The binder covers a stretch of FliW, a flagellar assembly factor from Clostridium botulinum, where hydrophobic side chains from loops, strands and short helices lie among acidic residues. Structures and binding outcomes here are all computed, so experiments might tell a different story.

The target sequence: MKLNTKYHGCIEYEEKDVIYFQKGIPGFEELNKFIIFPVEDNEVFLVFHSIENEDIGIIVTSPFNIENNYEIQLEEEQITNLKLQDEKDALVLNTVTLDSDIDKITVNLRAPIIINIKEKIGEQIIINSDKYKVKHSLFKEEA

The starting 75-residue minibinder: HIFRFTKESSEKSESQKIVSEKEFYRSLLKLFAIYVKDGVLSEDFLYQFLEYIENDDYKELVKELKEYIKEYLKR

Each design mutates the baseline, meaning the best binder so far.

Binder loop residue F3 shares a backbone hydrogen bond with target L74 and touches I79 and L84 through E87. Is F3→I predicted to bind worse? No, better, and it becomes the baseline. Isoleucine keeps the bond and trades target L84 and Q85 for packing against L74, perhaps fitting more snugly.

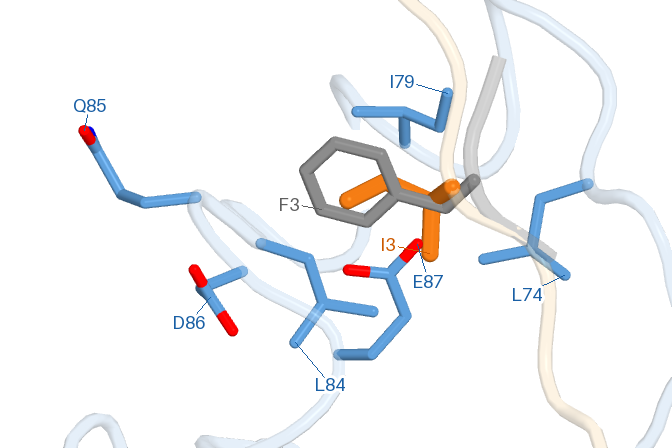
F3→I near target L74, I79 and E87, with the old side chain gray, the new orange and the target blue. The close-ups each come from a single predicted structure, whose polar contacts are dashed; the text counts only contacts that most of the models share.

Binder I3 meets target L74, S27 meets V44 and F45, L29 grazes F139, and D44 has no lasting partner. Is I3→F/S27→A/L29→G/D44→S likely to reinforce the interaction? No, it is predicted to stay much the same, and the baseline stands. Phenylalanine regains target L84 and Q85, alanine keeps serine's contacts, and binder G29 and S44 stay clear.

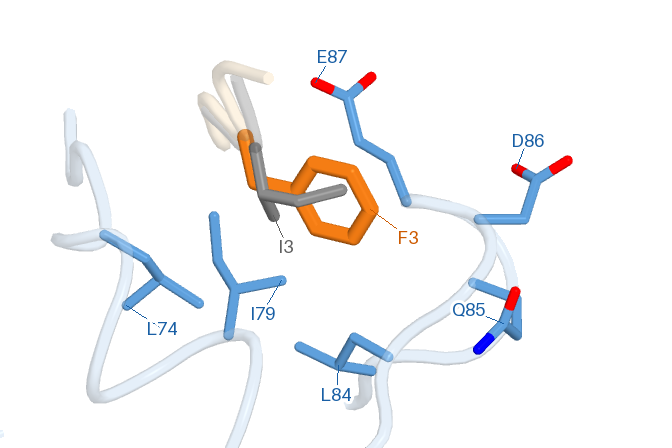
I3→F beside target L74, L84 and Q85.

Binder I3 rests against target L74 and I79, while K59 in helix 4 brushes E141 and E142. Is predicted binding preserved, improved or reduced following I3→F/K59→N? Preserved, and neither is kept. Asparagine bonds to the target E142 backbone. Restoring phenylalanine again shows no cost, though companion mutations could mask one.

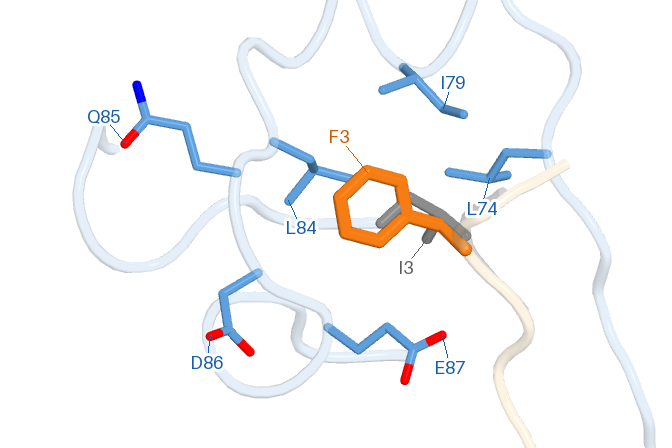
I3→F with target I79, D86 and E87.

Binder F5 bonds to the target I72 backbone and nestles among L74, A90, V92 and I114, while binder K66 forms a salt bridge with target D103. Can F5→K/K66→M out-bind the baseline in the prediction? Yes, slightly, and both carry forward. The pose shifts, lysine only skims target F64, and methionine has no stable partner. New contacts elsewhere, including binder L31 with target I59, may offset the losses.

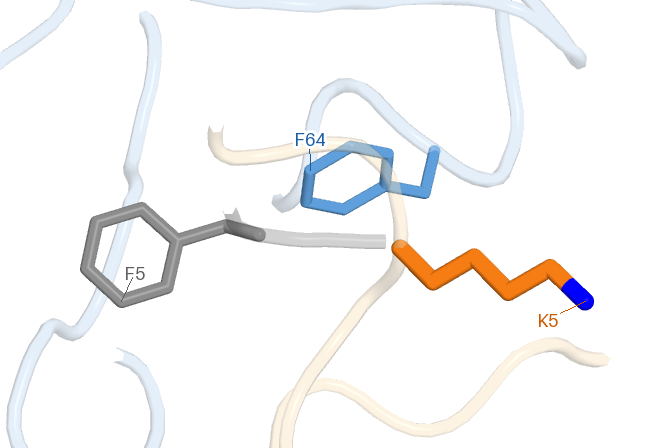
F5→K near target F64, with the old binder overlaid on the new pose.

Binder K5 skims target F64, I34 touches Y7 and H8, and S15 and D56 lack steady partners. Is K5→F/S15→A/I34→L/D56→K bad news for binding? No, predicted binding rises, making this the baseline. Phenylalanine recovers its hydrophobic site and backbone bond, alanine meets target I117, leucine makes only glancing contacts, and lysine stays free. Refilling the site plausibly helps, but no mutation is isolated.

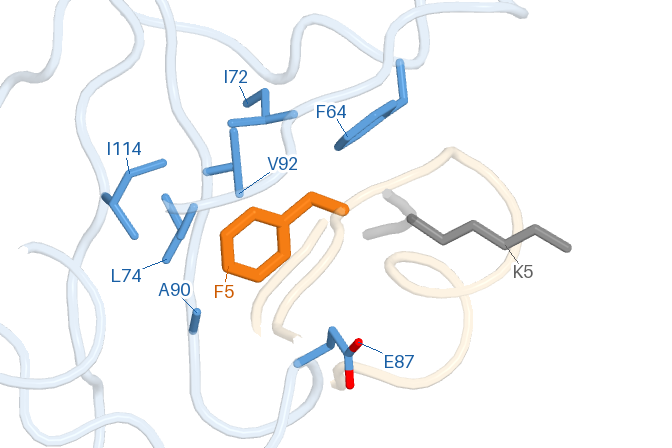
K5→F among target I72, L74 and V92, with the old binder overlaid on the new pose.

Binder E21, in helix 2, has no lasting target contact. Is E21→D expected to bind worse? No, about equally, so the baseline holds. The shorter acid also stays clear, which probably explains the tie.

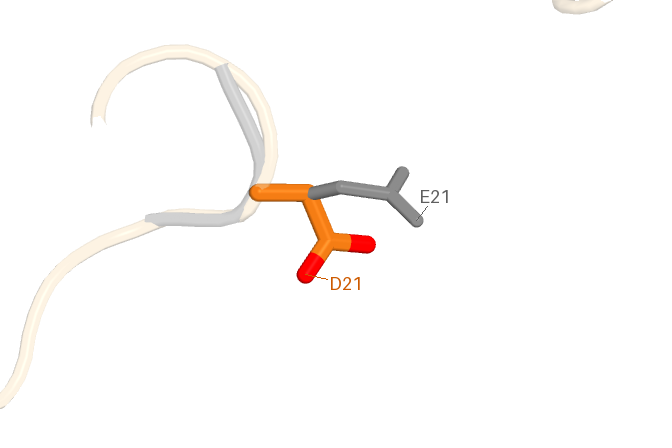
E21→D, with no target residue near enough to draw.

Binder loop residue S13 touches target K88 and bonds to the A90 backbone. Is S13→Q likely to strengthen the interaction? No, the prediction leaves it about as is, and serine stays. Glutamine bonds to the target K88 backbone and reaches I117, which binder A15 releases, apparently an even exchange.

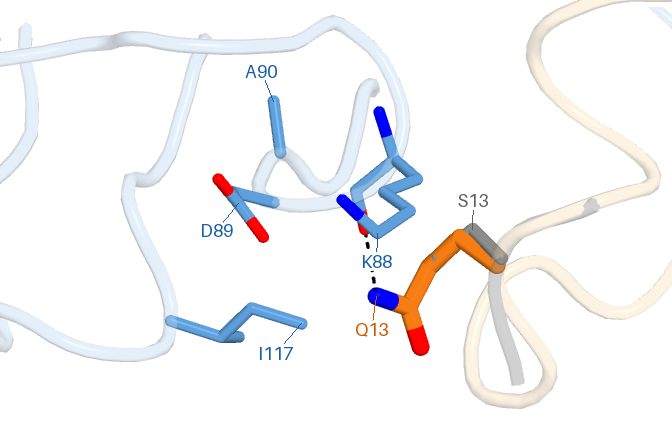
S13→Q near target K88, A90 and I117.

In helix 2, binder F24 lies against target V44, F45, N65 and I66, while binder L34 grazes target Y7, H8, V39 and E40. Does F24→H/L34→M preserve, improve or reduce modelled binding? It preserves it, and neither is adopted. Histidine loses target V44 and I66 but bonds to the N65 backbone, and methionine settles against V39 and E40, possibly compensating.

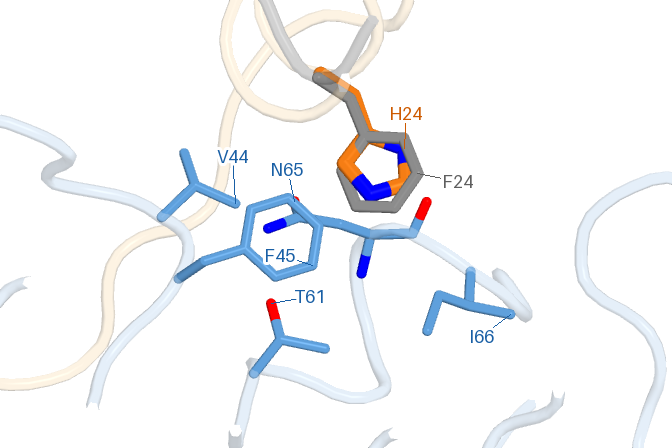
F24→H beside target F45, N65 and I66.

Binder F24 thus still covers that largely hydrophobic patch. Can F24→L out-bind the baseline? No, it is predicted to tie, and phenylalanine remains. Leucine keeps target F45 and I66, suggesting that the aromatic ring is dispensable.

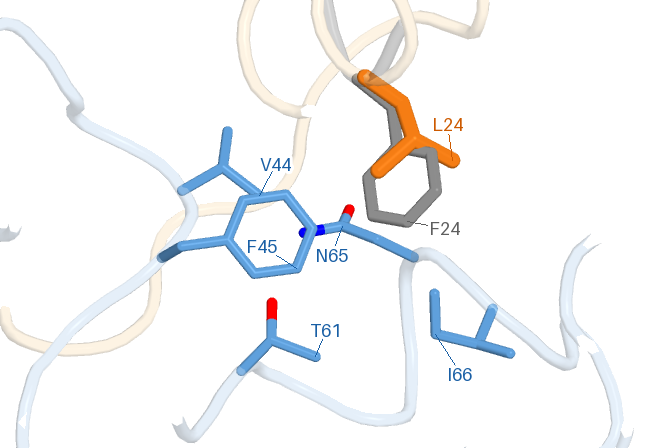
F24→L beside target V44, F45 and I66.

The binder's own F45, in helix 3, touches target S100, I102 and I105. Does F45→V spell trouble? No, computed binding improves, and valine joins the baseline. It keeps only target S100, while binder L31 and L41 gain target L98. Less bulk may let the binder settle against this loop.

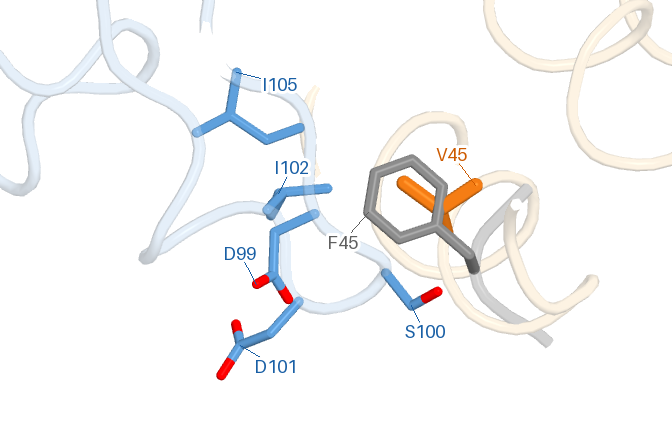
Binder F45→V near target S100, I102 and I105.

Binder Q16 hydrogen-bonds to target S62 and V92, and binder L31 touches target V39, F45, I59 and L98. Binder F32 and Y52 share target F139, with F32 also reaching I105. Is predicted binding preserved, improved or reduced after Q16→H/L31→I/F32→V/Y52→F? Slightly reduced, so the baseline stays. Histidine loses target S62, isoleucine loses I59 and L98, and valine loses F139, although the new phenylalanine adds E141. Thinner packing or the missing bond could be responsible.

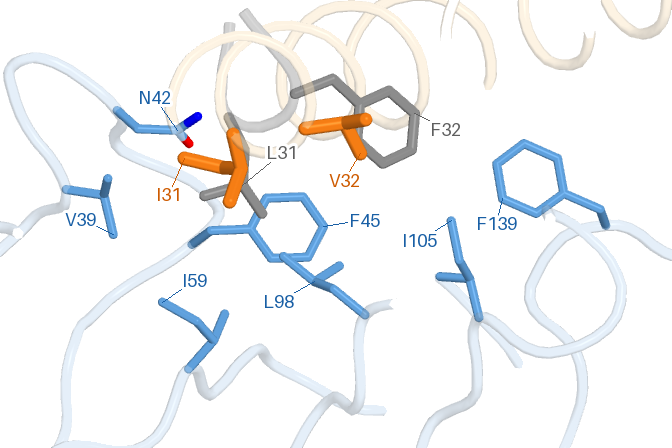
L31→I and F32→V with target F45, I59, L98 and F139.

Binder I2 leans on target Q73, and binder D38 brushes target Y7. Is I2→K/D38→K likely to reinforce binding? No, little change is predicted, and neither is retained. Binder K2 only grazes the target while K38 lies against target Y7, perhaps balancing out.

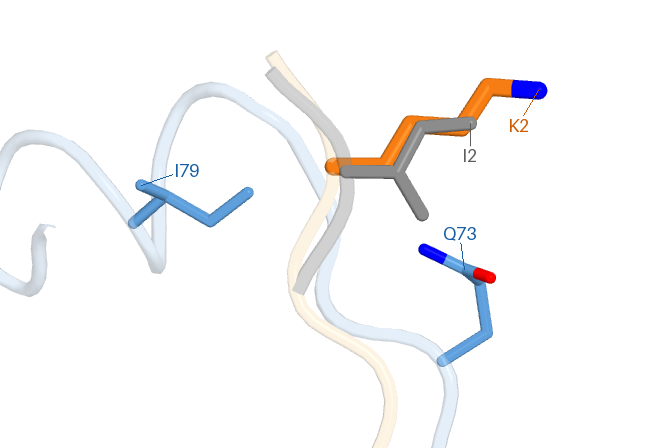
I2→K near target Q73 and I79.

Binder S10, in helix 1, touches target F64, and binder I2 still meets target Q73. Is I2→K/S10→A going to bind worse in the prediction? No, about equally, leaving the baseline unchanged. Alanine keeps target F64, and although lysine loosens its hold on Q73, the binder I3 backbone gains a bond to that residue.

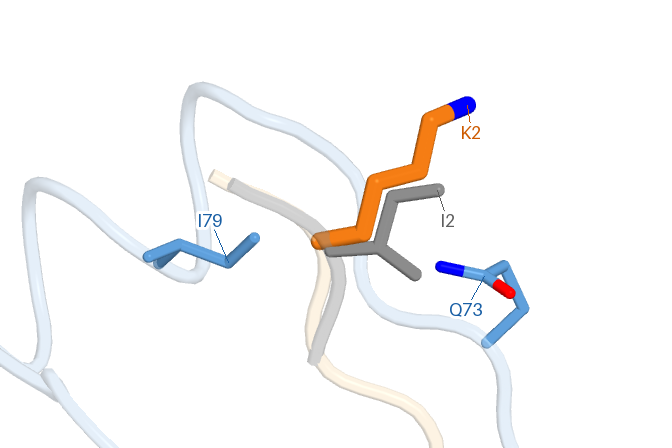
I2→K alongside target Q73 and I79.

With binder S10 still against target F64, is S10→A alone likely to reinforce the interaction? No, it is predicted to undermine it severely, and serine stays. Alanine still touches target F64, but binder I18, L31 and F32 lose target F64, I59 and I105 respectively, while binder Y25 gains contacts around target F139. This hints at wider rearrangement, but the contacts do not explain why the mutation is tolerated alongside I2→K.

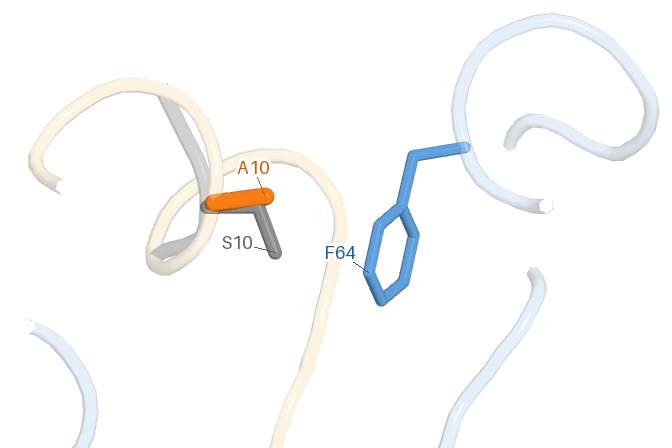
S10→A beside target F64.

Binder D38, in helix 2, only skims target Y7. Does D38→K alone preserve, improve or reduce expected binding? It preserves it, and aspartate remains. The longer lysine rests against target Y7, but this gain may be cancelled by losses elsewhere, at target N68 and L138.

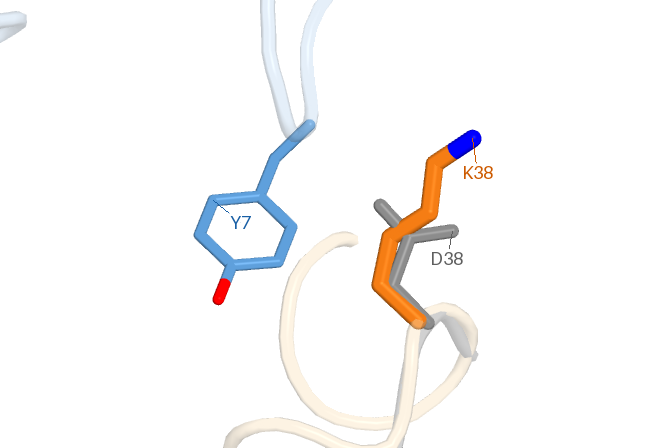
D38→K beside target Y7.

Binder F5 fills the site lined by target I72, L74, A90, V92 and I114. Can F5→L out-bind the baseline? No, the prediction is a tie, and the baseline holds. Leucine keeps the backbone bond and most of the packing, so a smaller hydrophobic side chain seems sufficient.

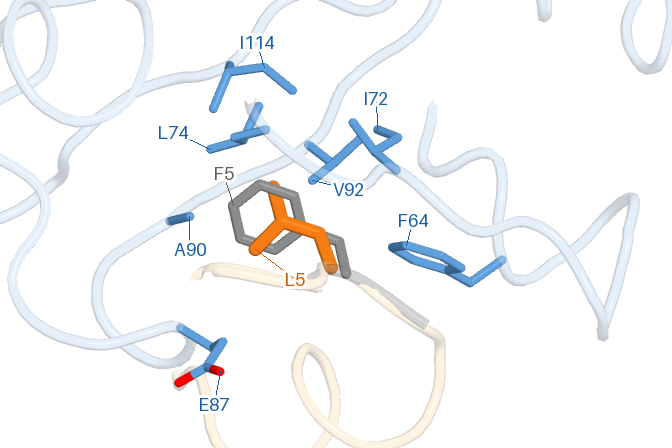
F5→L among target I72, L74, V92 and I114.

The best design carries F3→I/S15→A/I34→L/F45→V/D56→K/K66→M. It is predicted to bind far better than the start, with a confidently modelled interface.

Its sequence: HIIRFTKESSEKSEAQKIVSEKEFYRSLLKLFALYVKDGVLSEDVLYQFLEYIENKDYKELVKELMEYIKEYLKR

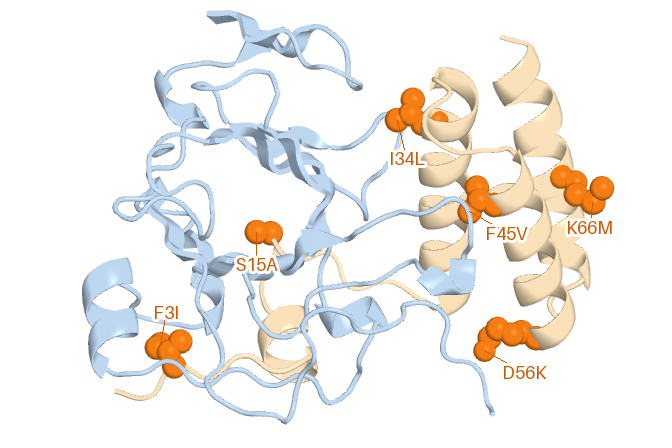
The final complex, with the target pale blue, the binder pale orange and side chains that differ from the start as orange spheres.

The predictions favor a binder whose opening loop pairs its backbone with target I72 and L74, with hydrophobic side chains at positions 3 and 5. Isoleucine beats phenylalanine at 3 when changed alone, and phenylalanine or leucine serves at 5, although lysine is tolerated there in a shifted pose alongside K66→M. Binder Q16 supplies hydrogen bonds to target S62 and V92.

Along helix 2, binder F24, L28, L31 and F32 cover the hydrophobic surface around target F45, I59, L98 and F139. Position 24 also accepts leucine, or histidine alongside L34→M. Binder position 45, facing the target's S100 loop, does better with compact valine than with phenylalanine.

The predictions argue most strongly against S10→A alone, and mildly against changing binder Q16, L31, F32 and Y52 together as tried here. The substitutions tried at binder positions 2, 13, 21 and 38 offer no predicted gain.